The patch of target that this binder covers is mostly helical, with nonpolar side chains clustered together and charged and polar ones around them. The target is the penicillinase repressor, a bacterial protein that holds resistance genes in check. The binder is a nanobody, a single antibody domain that reaches its target mainly through three loops, CDR1, CDR2 and CDR3. Everything below, structures and outcomes alike, was computed; no experiment has checked any of it.

Target sequence: MPQLKESELEVLRILWEQGPQKPAEIQEQFAWIIENGTLRSVLRGLVESGHATREKQGKAYFYRASASKRNMLSKMFRRMADVFTGGSPAELITQLVQAEKLSPDEIEQLRQIAQDEPKRPKKKQRK
Starting nanobody: QVQLQESGGGLVQAGGSLRLSCAAAGRPESIVIVGWFRQAPGKEREFVGTMTRSGDRTYYADSVKGRFIISRDNAKNTVYLQMNSLKPEDTAVYYCAAIAYFKRYGILEIYWGQGTQVTVSS

Structure prediction before any mutation:
Amino acid sequence: MPQLKESELEVLRILWEQGPQKPAEIQEQFAWIIENGTLRSVLRGLVESGHATREKQGKAYFYRASASKRNMLSKMFRRMADVFTGGSPAELITQLVQAEKLSPDEIEQLRQIAQDEPKRPKKKQRK
Amino acid sequence: QVQLQESGGGLVQAGGSLRLSCAAAGRPESIVIVGWFRQAPGKEREFVGTMTRSGDRTYYADSVKGRFIISRDNAKNTVYLQMNSLKPEDTAVYYCAAIAYFKRYGILEIYWGQGTQVTVSS
């Protein structure tokens, strides 16, 4: 999976914090100066990659992140656990806690994800 | 972003030792976990071991436990893999990888080095 560029992450940060936004609103909230043409190219790439969707309301398009920040973090965490610890989310959490870079809220989120392993599908029972 | 570069590979006879280095550049302060991986020809890349930023926790694959030791030098932003009692089965390209956390976006990312060849002859 290709890594997201910083401009793409900045768009997603804005959308996660503010909800659906028009390109002009996104541009105003960028931490650095971005040209309109460049921003529209970034938005197109995010839509094409499935990280954002757009919806027309009146004459304007509104963009939104396809997944919540929480869901994106969950996917990244699971992929990393599969790679780094042979699929042991609990061991990866232990290492992330000891790194002391994530906030307590982020750690608790990851703990809940690791504890909430997808339940096996319920078997239909004839009773 | 983070850039990783491995070094220290080479040819060694069975029973010998090598020390690999993984130097981090770019934004090494974002690194939270470093790991070593290897890929033999025709095989999938396999996990070798990891070390947390503090160095208090290491985890090793069963195939290397007791023979390989991960250590680090924070002043040089470098992590090492000391490989002892090498076997022909340890022949592979060795990669370092790092998990980085970028607080502004609240995301985790994986970065890979380009690899260094280790060849263990009988």

Residues are numbered sequentially along each chain. In the starting model, CDR3 did most of the work. Binder I99, L108 and I110 lay against a nonpolar group that included target L73, M80, F84 and L96. Binder R104 and Y105 reached target E6, L9, E10 and R13, while Y101 met K101, L102 and E106. CDR1 and CDR2 covered F84, Q95, Q98 and A99. Each variant below was compared with the parent, meaning the best design so far.

The first variant was E29->Y + R104->Q. In CDR1, E29 used its backbone to hydrogen-bond target K101. In CDR3, R104 formed a salt bridge with E10 and packed on R13, despite the like charge. Against the parent, this pair was predicted to leave a poorer binder, so the parent stayed. Y29 kept the backbone bond, and Q104 hydrogen-bonded E6 instead. Neutral glutamine cannot pair with the charge on E10, which may have contributed, but the two mutations were not separated.

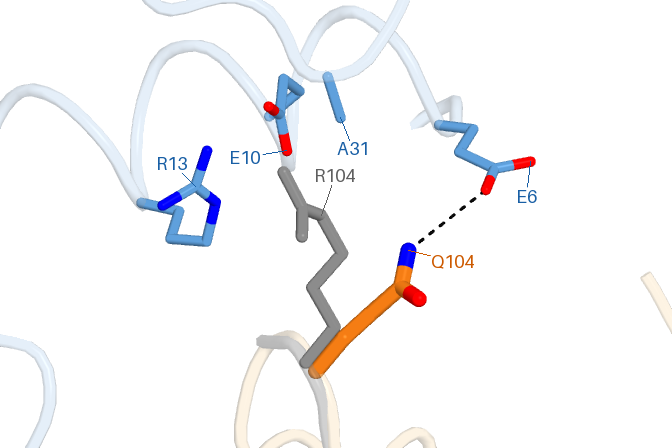
R104->Q near target E6, E10, R13 and A31, with the old side chain in gray, the new one in orange and the target's residues in blue. The close-ups each come from a single predicted structure, whose polar contacts are dashed; the text follows the consensus of the predictions, so the two can differ.

Next came S54->Y in CDR2. S54 made only slight contact with target Q98, and its neighbor R53 sat close to K101, positive beside positive. The variant's engagement with the target likely remained about steady, and the parent was kept. Y54 packed on K101, and R53 no longer crowded that lysine. The contacts do not explain why these changes brought no predicted gain.

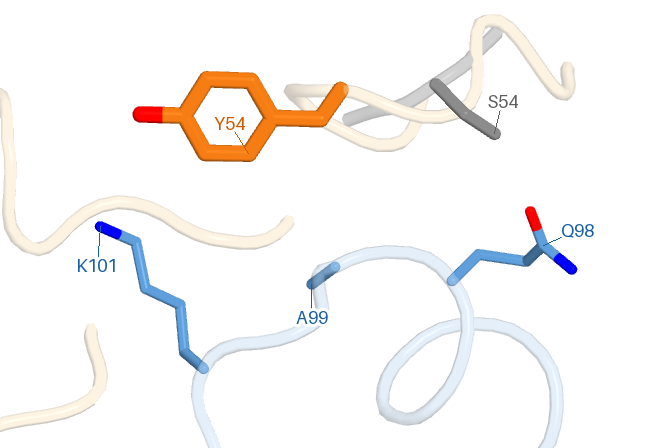
S54->Y near target Q98, A99 and K101.

Y105->K changed the CDR3 tyrosine that packed on target E6, L9, E10 and R13. What this variant did to binding, relative to the parent, was predicted to be a large reduction, and it was dropped. K105 gained a salt bridge with E10 and still packed on L9, but contact with E6 and R13 was gone. Losing the broad aromatic ring probably cost more than the new charge pair returned.

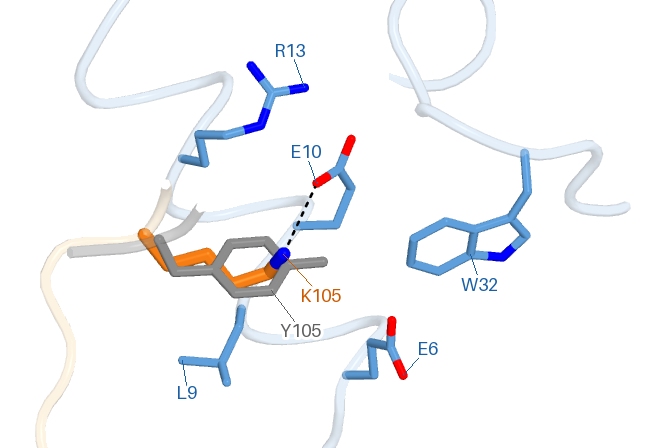
Y105->K near target E6, L9, E10, R13 and W32.

A98->F + Y101->N also fell in CDR3. A98 only grazed target F84, whereas Y101 packed on K101, L102 and E106 and hydrogen-bonded E106. Against the parent, the pair was predicted to leave a far poorer binder, and the parent stood. The model could not place either new side chain with confidence, so the contacts cannot explain the drop, nor can it be assigned to one mutation.

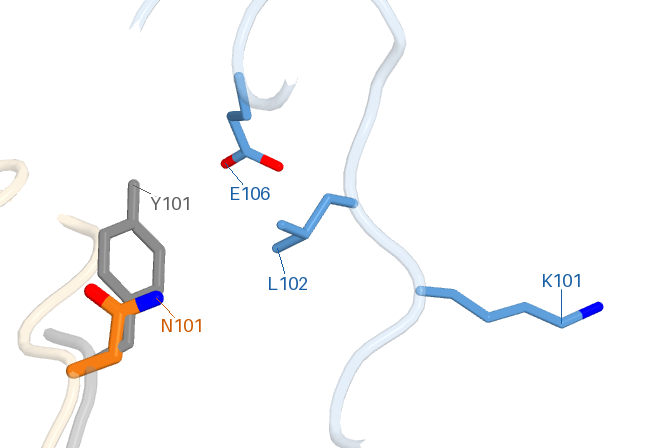
Y101->N near target K101, L102 and E106.

D56->S + Y105->R paired a CDR2 position with the CDR3 tyrosine again. D56 had no lasting contact with the target; Y105 still covered E6, L9, E10 and R13. The variant's engagement with the target likely faded badly, and it was not carried forward. S56 hydrogen-bonded Q98, and R105 made salt bridges with E6 and E10 while packing on L9. As with lysine, the charge pairs probably did not make up for the missing aromatic ring, though D56->S was not tested alone.

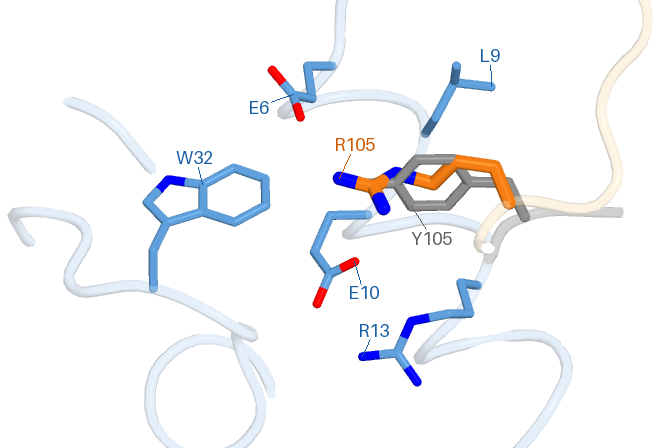
Y105->R near target E6, L9, E10, R13 and W32.

D56->N + E109->Q followed, in CDR2 and CDR3. D56 still lacked a steady partner, and E109 came near target Q3, L4, M76, R79 and M80 without settling on any of them. What this pair did to binding, relative to the parent, was predicted to be an improvement, and it became the new parent. Q109 packed on Q3 and L4, and its side chain hydrogen-bonded the backbone of L4. N56 merely brushed Q98. Elsewhere, Y105 gained a hydrogen bond to E10 and I107 packed on W16, while I110 lost its backbone bond to Q3. A neutral amide probably suits this polar spot better than a full charge, but the credit belongs to the pair.

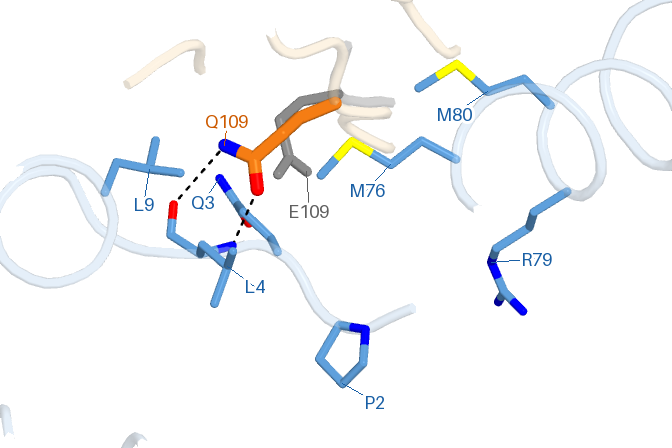
E109->Q near target P2, Q3, L4, L9, M76, R79 and M80.

I99->L + Y105->L put leucine at two CDR3 positions. I99 packed on target M80 and F84; Y105 packed on E6, L9, E10 and R13 and now hydrogen-bonded E10. Against the parent, the pair was predicted to leave a poorer binder, and it was set aside. L99 kept both of its contacts. L105 held L9 and R13 and gained a backbone bond to K69, but lost E6 and E10. Leucine has neither a ring nor a hydroxyl, a likely handicap at 105, although the pair alone could not prove it.

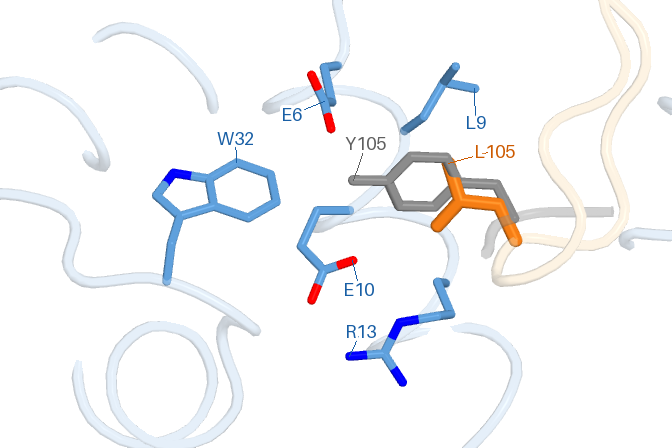
Y105->L near target E6, L9, E10, R13 and W32.

Q109->K returned to the CDR3 glutamine that packed on target Q3 and L4 and hydrogen-bonded the backbone of L4. The variant's engagement with the target likely weakened, and the parent was unchanged. K109 kept the bond and the packing on Q3 but lost the packing on L4. I107 also let go of W16, and Y111 of Q3, though I110 regained its backbone bond to Q3. A charged side chain is probably a poorer match for nonpolar L4 than a neutral amide.

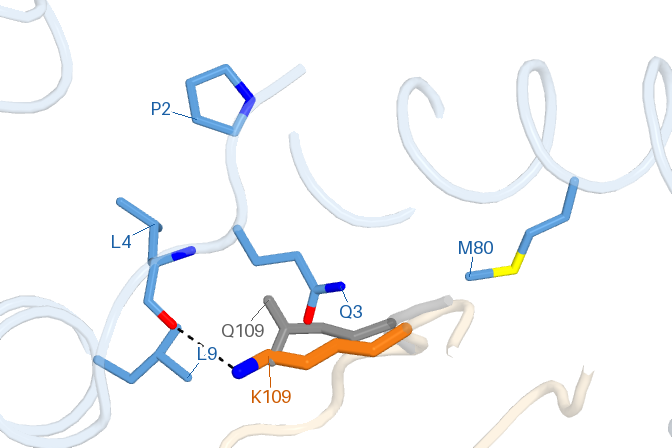
Q109->K near target P2, Q3, L4, L9 and M80.

S54->N + R57->Y changed two CDR2 positions. S54 had no steady contact, while R57 formed a salt bridge with target E91 and packed on T94, Q95 and Q98. What the pair did to binding, relative to the parent, was predicted to be an improvement, and it became the parent. The N54 side chain hydrogen-bonded the backbone of Q98 and A99 and packed on A99. Y57 replaced the salt bridge with a hydrogen bond to E91, packed on E91 as well, and kept the other three contacts. Polar side chains able to both pack and hydrogen-bond probably suited this stretch, but the two effects were not separated.

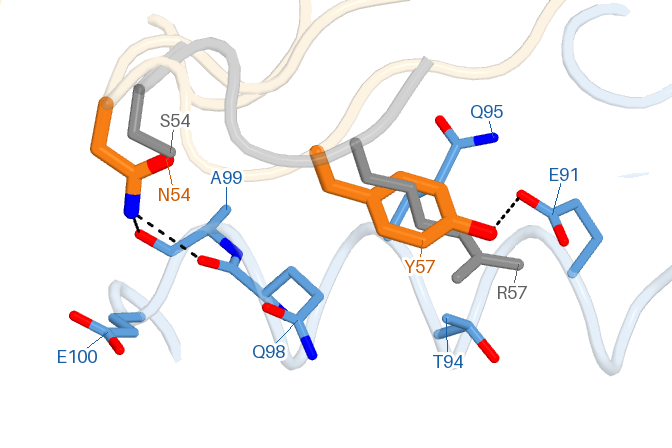
S54->N + R57->Y near target E91, T94, Q95, Q98, A99 and E100.

I99->G + R104->F altered CDR3 twice. I99 packed on target M80 and F84, and R104 paired with E10 and packed on R13. Against the parent, this variant was predicted to leave a poorer binder, and it was not kept. G99 hardly met M80 or F84, and F104 held R13 but had no charge to offer E10. Contacts shifted nearby too, with I33 losing Q95 and L96. Lost nonpolar bulk at 99 and the lost charge pair at 104 are both plausible causes, and the result cannot choose between them.

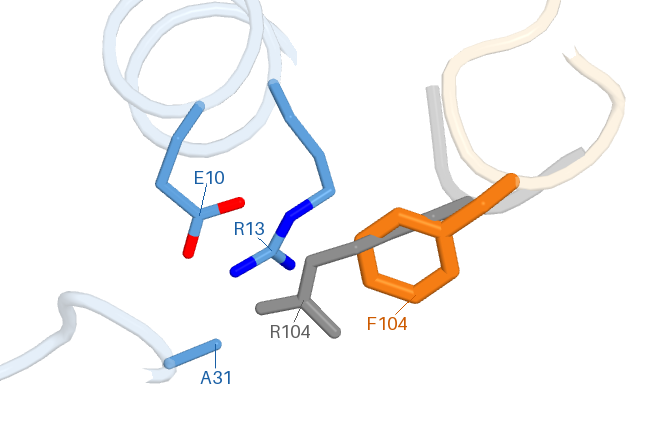
R104->F near target E10, R13 and A31.

V32->I + Y59->H touched CDR1 and CDR2. V32 packed on target K101, and Y59 packed on E91. The variant's engagement with the target likely held about steady, so the parent remained. I32 packed on A99 as well as K101, and H59 stayed against E91, while F37 lost V83 and T52 lost Q95. Small gains and losses may have balanced out.

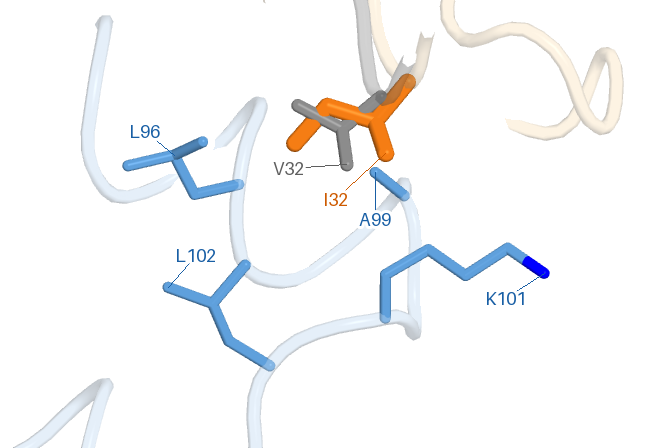
V32->I near target L96, A99, K101 and L102.

V34->I, also in CDR1, changed a residue that only skimmed target F84. What this variant did to binding, relative to the parent, was predicted to be almost nothing, and the parent was kept. I34 skimmed F84 in the same way. Adding a little nonpolar bulk where contact is so slight probably had little to act on.

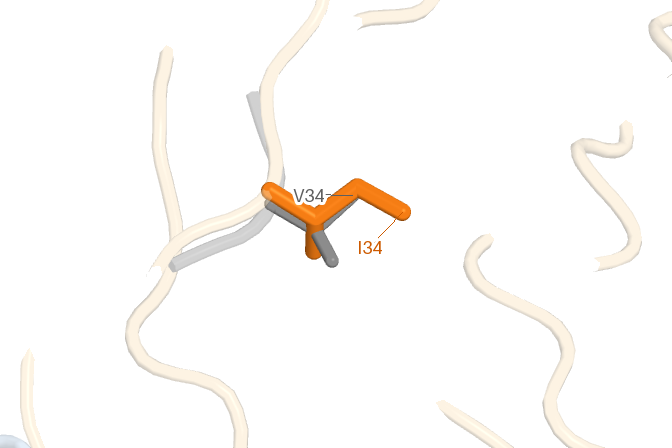
V34->I, with no target residue close enough to be drawn.

I33->F + L108->D joined a CDR1 position to a CDR3 one. I33 packed on target F84, Q95 and L96; L108 packed on L73 and M80. Against the parent, the pair was predicted to leave a far poorer binder, and it was discarded. Neither new side chain could be placed reliably. A charged aspartate is an unlikely fit beside L73 and M80, but I33->F may have contributed too.

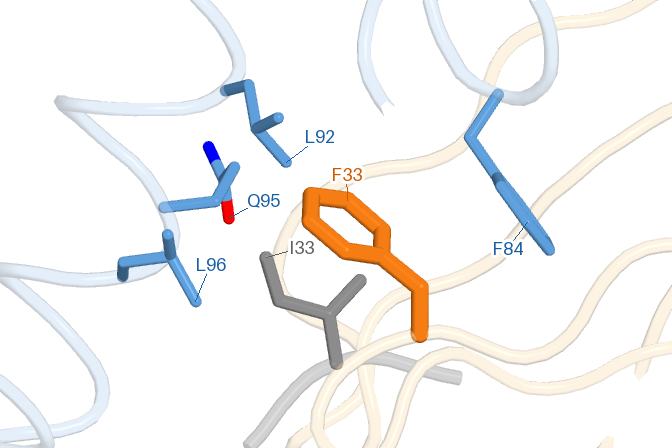
I33->F near target F84, L92, Q95 and L96.

I99->L tested that CDR3 swap alone, where I99 packed on target M80 and F84. The variant's engagement with the target likely remained about steady, and the parent stayed. L99 kept both contacts, though A97 lost F84. The two side chains are similar in size and equally nonpolar, which probably explains the match. It also suggests that Y105->L caused most of the loss in the earlier double leucine variant.

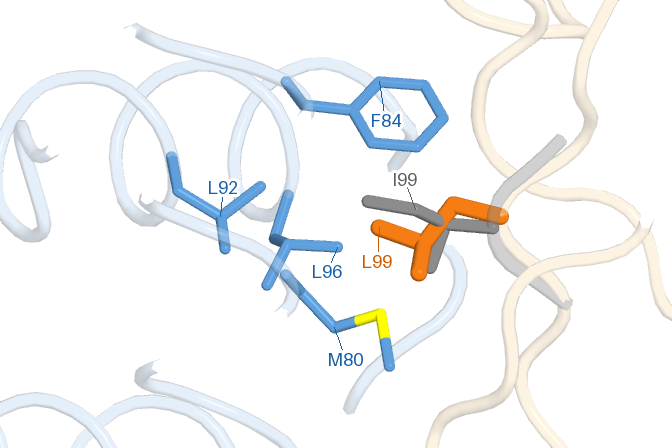
I99->L near target M80, F84, L92 and L96.

L108->F changed the CDR3 leucine that packed on target L73 and M80. What this variant did to binding, relative to the parent, was predicted to be an improvement, and it was carried forward. F108 kept both contacts and added L96, L102 and L110. I110 also packed on R79, while A97 lost F84. A larger, aromatic and still nonpolar side chain probably filled this greasy site better.

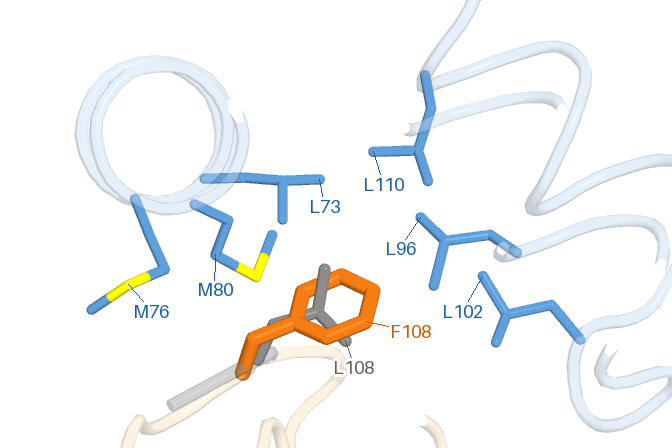
L108->F near target L73, M76, M80, L96, L102 and L110.

That last variant was the best design of the run, predicted to be a far better binder than the starting nanobody. It carried S54->N, D56->N, R57->Y, L108->F and E109->Q.

Final nanobody: QVQLQESGGGLVQAGGSLRLSCAAAGRPESIVIVGWFRQAPGKEREFVGTMTRNGNYTYYADSVKGRFIISRDNAKNTVYLQMNSLKPEDTAVYYCAAIAYFKRYGIFQIYWGQGTQVTVSS

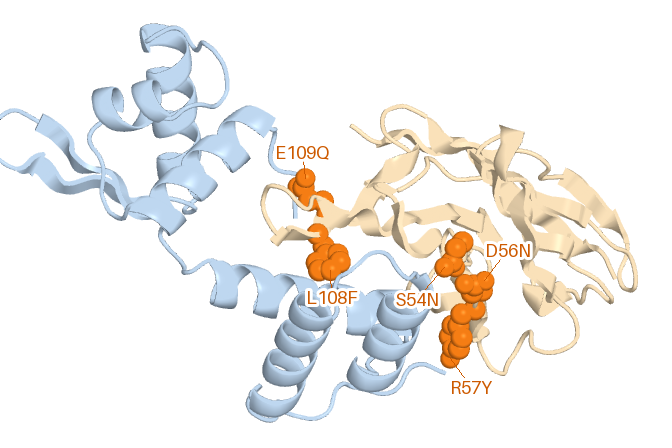
The whole final complex, with the target in pale blue, the binder in pale orange and the side chains that differ from the start as orange spheres.

For this target, the predictions favor a binder that leads with CDR3. Position 108 wants a large nonpolar side chain against L73, M80 and L96; phenylalanine surpassed leucine, and aspartate appeared only in a pair that did badly. Position 105 wants tyrosine over E6, L9, E10 and R13, since lysine, arginine and leucine all came with losses, even where new salt bridges formed. Position 99 needs nonpolar bulk against M80 and F84, and isoleucine and leucine serve about equally. Position 109 favors neutral glutamine over lysine near Q3 and L4; its advantage over glutamate is less certain.

Other lessons are more tentative. Arginine at 104 seems worth keeping opposite E10, and tyrosine at 101 beside L102 and E106, but each was changed only alongside another residue. In CDR2, asparagine at 54 and tyrosine at 57 worked as a pair along E91, Q95, Q98 and A99. Positions 32 and 34 tolerated a slightly larger nonpolar side chain without a predicted gain. Above all, the predictions caution against trading a well-packed ring for a charge merely because an acidic residue is nearby.